# Designing a nanobody against an ArnR1-like winged helix domain

The target is an ArnR1-like winged helix-turn-helix domain-containing protein from the archaeon Nitrososphaera viennensis, possibly shown here as just one domain.

Target sequence: MLMKSFDPDIRVLCRLAEAFSNAISLKKTHLHLASRLRWDLFNKYIEWLCANNYVLTDGNTYCLTSSGKEMFAKCLEFNVYLYGQRRT

The binder is a 119-residue nanobody with this starting sequence: EVQLVESGGGLVQPGGSLRLSCAASGFTISDYNMSWVRQAPGKGLEWVSYIFGSSGTTNYADSVKGRFTISRDNSKNTLYLQMNSLRAEDTASYYCAREDSSKPGGKVWGQGTLVTVSS

The two are predicted to dock like this:
Amino acid sequence: MLMKSFDPDIRVLCRLAEAFSNAISLKKTHLHLASRLRWDLFNKYIEWLCANNYVLTDGNTYCLTSSGKEMFAKCLEFNVYLYGQRRT
Amino acid sequence: EVQLVESGGGLVQPGGSLRLSCAASGFTISDYNMSWVRQAPGKGLEWVSYIFGSSGTTNYADSVKGRFTISRDNSKNTLYLQMNSLRAEDTASYYCAREDSSKPGGKVWGQGTLVTVSS
Repeated sequence: MLMKSFDPDIRVLCRLAEAFSNAISLKKTHLHLASRLRWDLFNKYIEWLCANNYVLTDGNTYCLTSSGKEMFAKCLEFNVYLYGQRRT
Repeated sequence: EVQLVESGGGLVQPGGSLRLSCAASGFTISDYNMSWVRQAPGKGLEWVSYIFGSSGTTNYADSVKGRFTISRDNSKNTLYLQMNSLRAEDTASYYCAREDSSKPGGKVWGQGTLVTVSS
């Protein structure tokens, strides 16, 4: 399985991780709002998340996989190391 | 009125099996994404399994993958969790939920059913 050439911004991933903190699944529109991205860039993140099996979807709702939960947890942890205690 | 009623919990020995049922009323189960969530005594909620209403695609926590199976019978409007190879760490109250990702607090919960795995 090869990932697309895409370099996600860890701060965007942390915003998405925070959105999932109280929910196993979220609507696409909720994730879009949380991302604070333009729609076209947001869709690249969604494609990346799906391609790496971090989320599953029916087209409208996105559910975390176990690997997605782990990846988002690591993003939040790493963000603390780099930038201090923010967004926890 | 929308309701979810779990049943099928009980005391079982390690290595045993149970099937939990979640009878839904007030809505059609296949129109919604559904999940099982558990809470061990003194611990937080742990997501267990998820099924998409439209596709029937399933998703499992690593801790239960290969041992638990989520399924549904649309003719009975009922969600199931087949639990095999049960372990002491599976002891928990098990809740079914109708997922609603449109807002906080929009999720519908059952009252739960207790599963105790002990020799």

Both chains are numbered sequentially, with no antibody numbering scheme. Every structure and binding effect here is computed, and none is measured.

The site comprises the target's strand residues S25, L26, K27, L56, T57, T61, C63 and L64, loop residues I24, D58 and T65, and helical H30 and S66. Initially, the binder's CDR2 covers much of it, CDR3 reaches target L26 and K27, and the framework meets target I24 and S66.

Each mutant is compared with the reference, the best design so far. Replacements are always in the binder, and target residues are marked as such.

## The CDR2 and CDR3 contacts

Problem: Y50 in CDR2 packs against target I24, S25 and C63 and hydrogen-bonds to that serine. S54 grazes target D58, and S101 in CDR3 rests on target L26. How is predicted binding affected by Y50L/S54T/S101G?

Solution: Negatively, and no reliable pose emerges. Leucine lacks tyrosine's ring and hydroxyl, and glycine may loosen CDR3, but their effects cannot be separated.

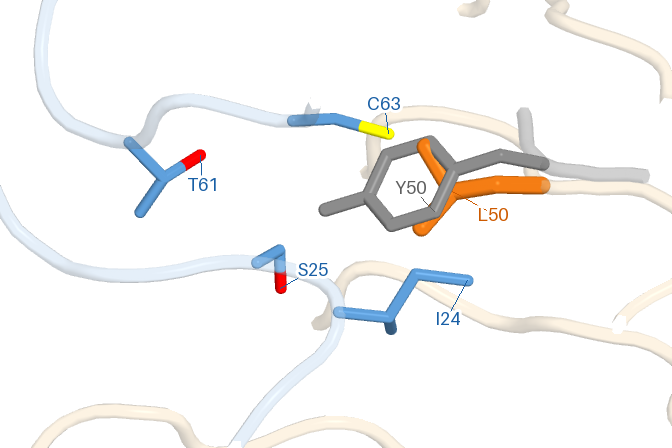
Y50L is shown near target I24, S25, T61 and C63, with the old side chain gray, the new one orange and target residues blue. Here and below, any dashes link polar atoms that lie close in one sampled model; some don't hold up in repeat predictions, and the text doesn't count them.

Problem: S55 in CDR2 makes no steady contact. Is S55P a predicted gain, loss or neutral change?

Solution: A large loss, with no dependable pose. Proline restricts the backbone, so it may disturb the loop in this setting.

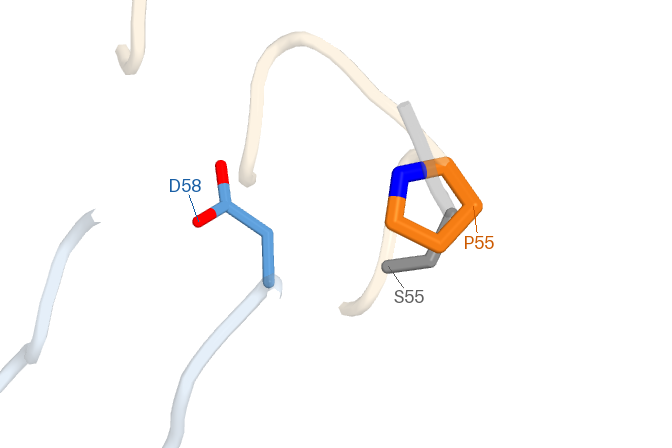
S55P is shown near target D58.

Problem: S102 in CDR3 lies against target K27. Is S102D expected to make the binder stickier?

Solution: Yes, stickier, and this mutant becomes the reference. D102 keeps the contact, and its negative charge plausibly suits the lysine, although no salt bridge appears. Framework Y60 loses its backbone hydrogen bond to target S66.

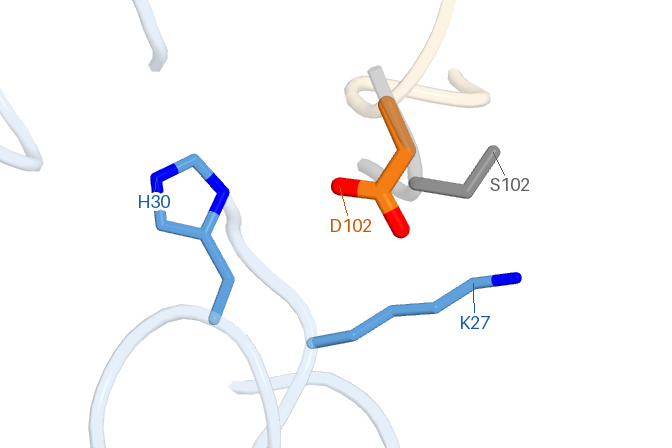
S102D is shown with target K27 and H30.

Problem: N33 in CDR1 brushes target D58 and T61, the binder's T57 in CDR2 has no steady partner, and S101 now only skims target S25, L26 and K27. How does N33V/T57I/S101D fare in the prediction?

Solution: About equally, so the reference stays. V33 packs against target T61 and C63, I57 grazes target T57, and D101 has no lasting contact. Y50 leaves target S25 and takes over N59's hydrogen bond to the target L64 backbone. Gains and losses may cancel.

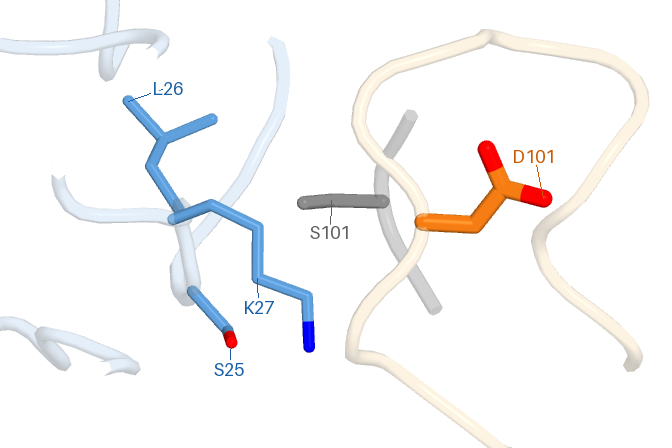
S101D is shown with target S25, L26 and K27.

## Around target C63

Problem: N59 in CDR2 touches target L56 and C63 and hydrogen-bonds to the target L64 backbone. What does N59D do to modelled binding?

Solution: It weakens it greatly, leaving no trustworthy pose. Aspartate lacks asparagine's hydrogen-bond donor, which may matter while this position holds the backbone link.

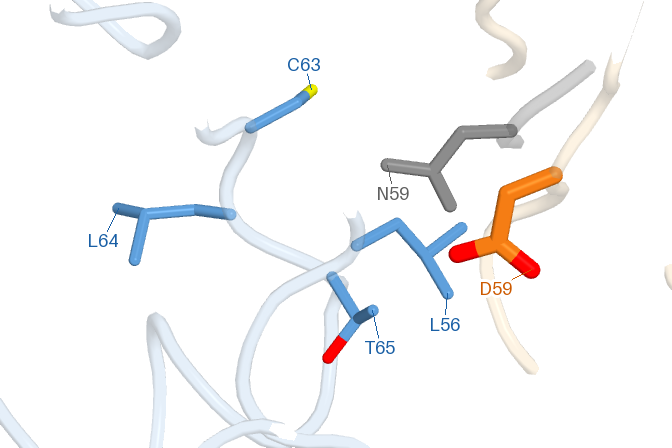
N59D is shown with target L56, C63, L64 and T65.

Problem: N33 lightly meets target D58 and T61, Y50 contacts target I24, S25 and C63, and D100 in CDR3 grazes target K27. Would you label N33S/Y50V/D100E a computed gain, loss or neutral?

Solution: A large loss, without a settled pose. Shrinking Y50 is a likely cause, since it has the most substantial contacts, but it is not isolated.

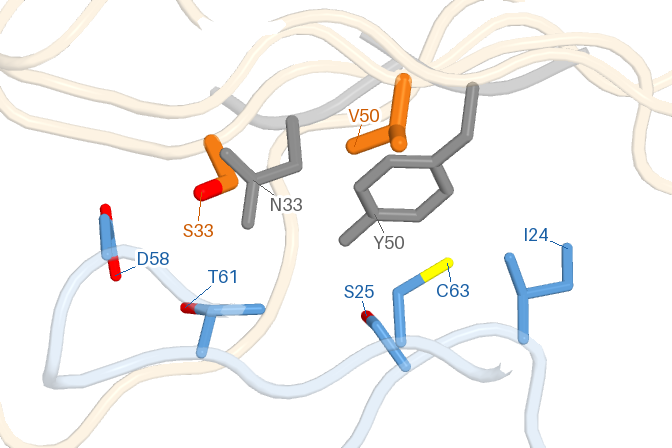
Y50V and N33S are shown with target I24, S25, D58, T61 and C63.

Problem: Near Y50 and its patch, F52 in CDR2 spans target L56, T57, D58, T61 and C63, while D100 skims target K27. Does Y50M/F52V/D100S make the modelled binder stickier?

Solution: No, far less sticky, and its placement is uncertain. Removing both rings probably strips much of the central packing.

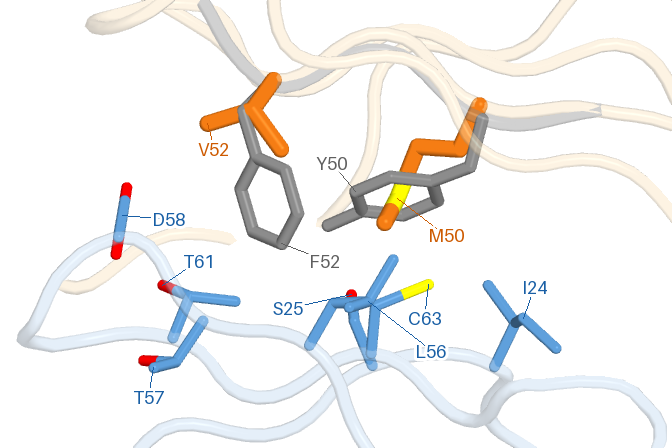
F52V and Y50M, laid onto the earlier design's pose, are shown with target I24, S25, L56, T57, D58, T61 and C63.

Problem: Y50 sits on target I24, S25 and C63. How does Y50I alone compare with the reference in the model?

Solution: It fares far worse, with no reliable pose. Hydrophobicity alone seems insufficient, as branched isoleucine offers neither the flat ring nor the hydrogen bond.

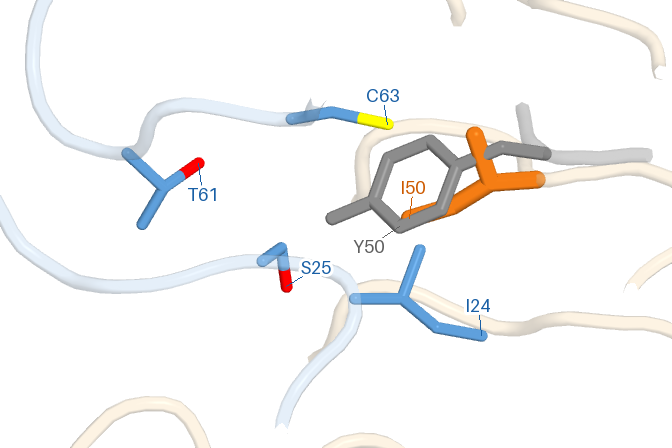
Y50I is shown with target I24, S25, T61 and C63.

Problem: N33 makes only glancing contact with target D58 and T61. How is predicted binding affected by N33D?

Solution: Very negatively, and no convincing pose remains. The new negative charge may repel target D58, whereas neutral valine was tolerated within a combination.

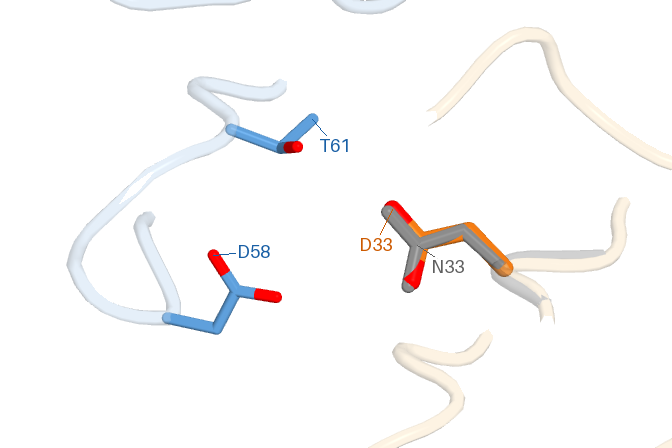
N33D, laid onto the earlier design's pose, is shown with target D58 and T61.

Problem: Y50 hydrogen-bonds to target S25, N59 bonds to the target L64 backbone, and S101 skims target S25 to K27. Is Y50W/N59D/S101T a predicted gain, loss or neutral?

Solution: A large loss, again without a firm pose. N59D already does this alone, so the mutant says little about tryptophan or threonine.

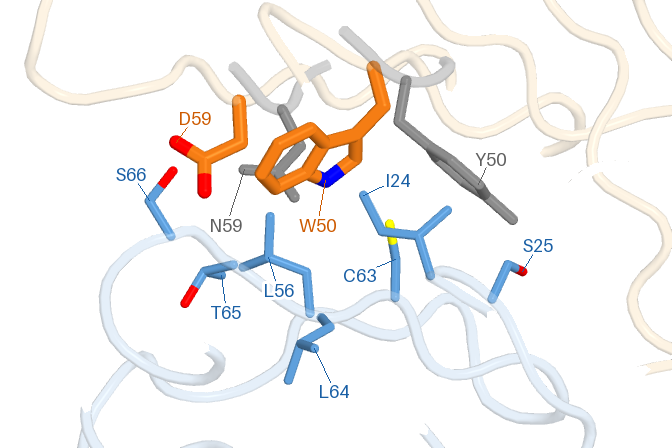
Y50W and N59D are shown with target I24, S25, L56, C63, L64, T65 and S66.

Problem: N33 brushes target D58 and T61, while Y50 and N59 both pack against target C63. Should N33L/Y50Q/N59W be stickier, according to the model?

Solution: No, much less sticky, with no dependable pose. Glutamine removes a ring and tryptophan may crowd the target's strand, though no single replacement can be blamed.

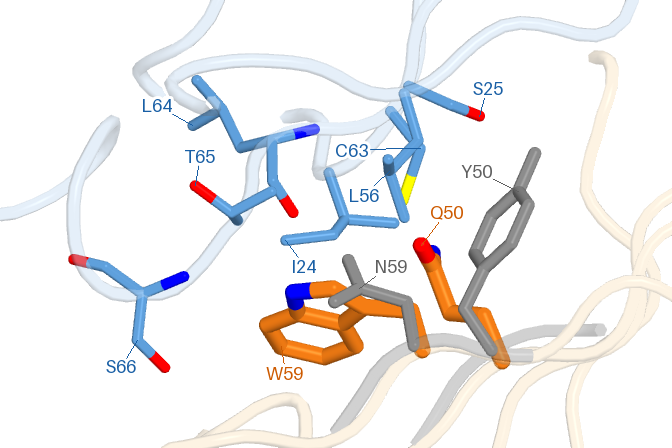
N59W and Y50Q, laid onto the earlier design's pose, are shown with target I24, S25, L56, C63, L64, T65 and S66.

## The target's L56 to C63 surface

Problem: F52 covers target L56, T57, D58, T61 and C63. How is F52S expected to fare?

Solution: Far worse, and the pose is unresolved. Small, polar serine probably leaves this broad surface uncovered.

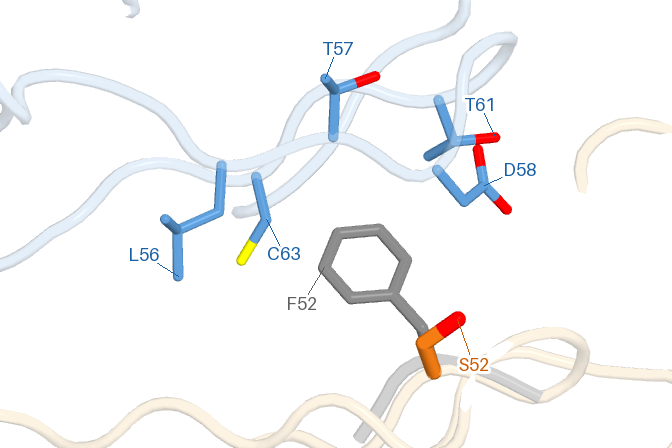
F52S, laid onto the earlier design's pose, is shown with target L56, T57, D58, T61 and C63.

Problem: N33 grazes target D58 and T61, the binder's T57 has no steady contact, and N59 meets target L56, C63 and the L64 backbone. How does N33V/T57I/N59D affect computed binding?

Solution: Positively, and all three replacements join the reference. V33 packs against target C63, I57 brushes target L56 and T57, and D59 rests on target L56. Y50 moves its hydrogen bond from target S25 to the L64 backbone, and S101 gains hydrogen bonds to target S25 and the K27 backbone.

Y50 also shifted in the earlier mutant containing N33V/T57I. That pair may therefore relieve position 59 of its backbone link, which would explain why aspartate is costly alone but acceptable here.

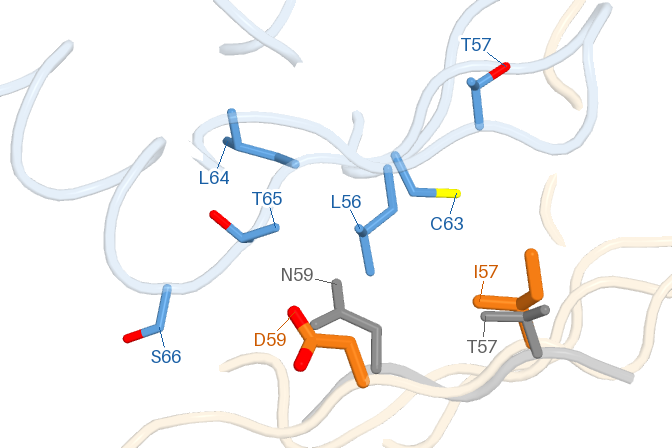
N59D and T57I are shown with target L56, T57, C63, L64, T65 and S66.

Problem: F52 still spans target L56, T57, D58, T61 and C63. Does the model make F52E a gain, a loss or neutral?

Solution: A large loss, with no credible pose. Glutamate gives up the ring and probably puts negative charge too near target D58.

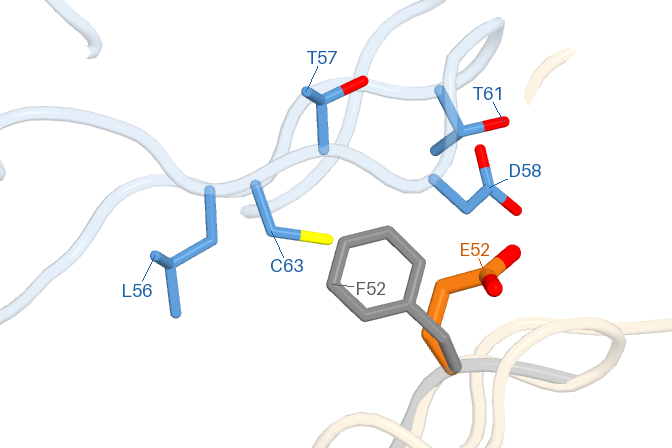
F52E, laid onto the earlier design's pose, is shown with target L56, T57, D58, T61 and C63.

## Target S25 to K27 and the D58 loop

Problem: S101 hydrogen-bonds to target S25, packs against target L26 and K27, and pairs backbones with that lysine. Is S101M predicted to be stickier?

Solution: No, far less sticky. M101 touches target K27 and T61, but both hydrogen bonds disappear. The longer side chain probably displaces CDR3 from the strand.

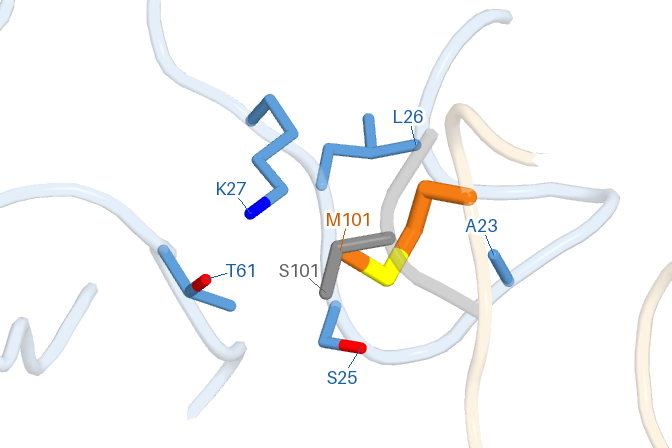
S101M is shown with target A23, S25, L26, K27 and T61.

Problem: F52 covers its patch around target L56 and C63, S54 grazes target D58, and D100 grazes target S25. How does F52M/S54T/D100A fare computationally?

Solution: It fares worse. M52 keeps the ring's contacts except target T61, while T54 and A100 touch only lightly. S101 loses its hold on target S25 and L26, and framework D62 loses its backbone bond to target S66. Methionine seems a partial substitute, though the cost could come from any of the three.

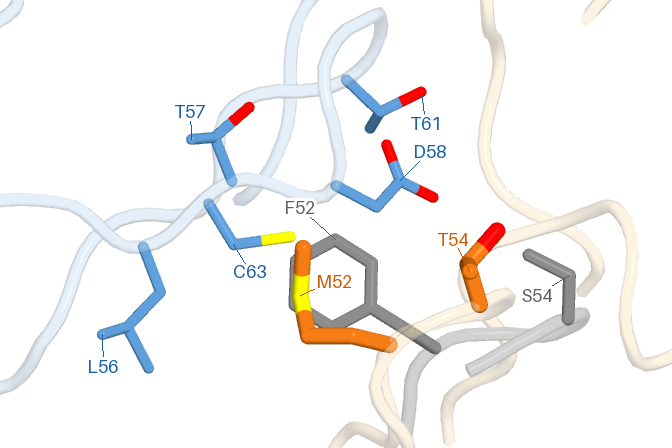
F52M and S54T are shown with target L56, T57, D58, T61 and C63.

Problem: S54 skims target D58, S101 lies along target S25 to K27, and D102 meets target K27. How is expected binding affected by S54W/S101W/D102W?

Solution: Very negatively, with no reliable pose. Three bulky rings may not fit, and the charge beside target K27 is gone.

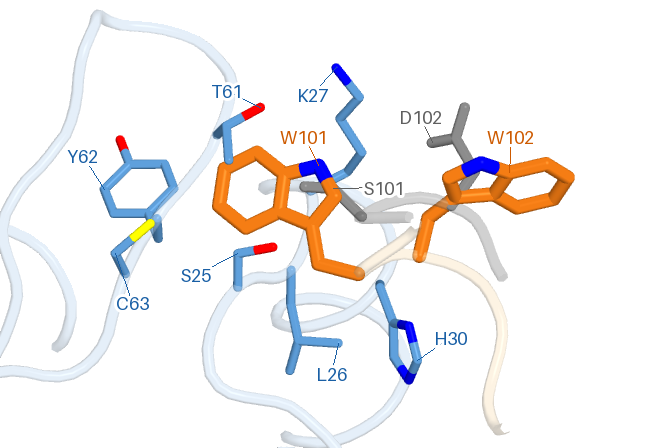
S101W and D102W, laid onto the earlier design's pose, are shown with target S25, L26, K27, H30, T61, Y62 and C63.

Problem: S55 now brushes target D58. On this reference, is S55P a predicted gain, loss or neutral?

Solution: A gain, and it is carried forward. P55 has no steady contact, but I57 now packs against target L56 and D58, and V33 reaches target S25. Some contacts go: D62's bond to target S66, S101's backbone bond to target K27, and P104's packing on target L26.

Proline may hold CDR2 in a shape that suits I57, which was absent when S55P was first tried. The contacts alone do not settle this.

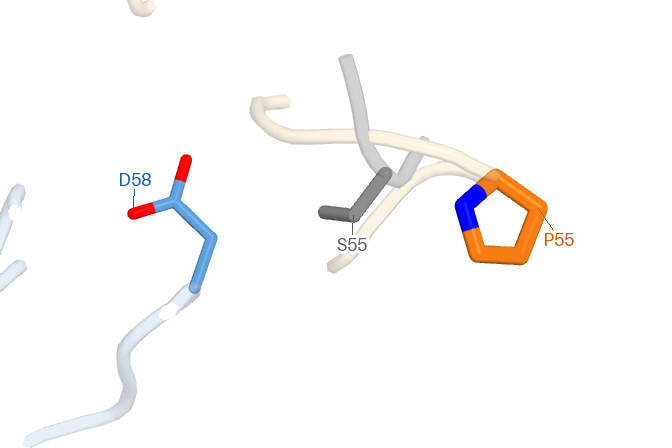
S55P is shown near target D58.

## The whole interface

The best design carries N33V/S55P/T57I/N59D/S102D. Its predicted binding is far better than at the start, with moderate confidence in the interface.

Final sequence: EVQLVESGGGLVQPGGSLRLSCAASGFTISDYVMSWVRQAPGKGLEWVSYIFGSPGITDYADSVKGRFTISRDNSKNTLYLQMNSLRAEDTASYYCAREDSDKPGGKVWGQGTLVTVSS

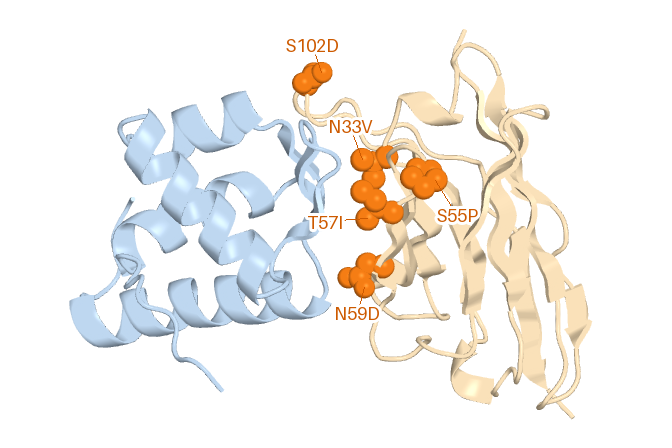
The final complex shows the target in pale blue, the binder in pale orange and the changed side chains as orange spheres.

The predictions favor two aromatic residues at the centre. Y50 packs against target I24, C63 and L64 and bonds to the L64 backbone, while F52 covers target L56, T57, D58, T61 and C63. Around them, V33 and I57 add nonpolar packing, and W47 and E99 meet target I24. D59 and Y60 hydrogen-bond to target S66. In CDR3, the models favor small S101 against target L26 and acidic D102 beside target K27.

They disfavor replacing either central ring, putting negative charge at 33 or 52 near target D58, and adding bulk at 101. D59 and P55 depend on context: each is favored only in designs that also carry V33 and I57.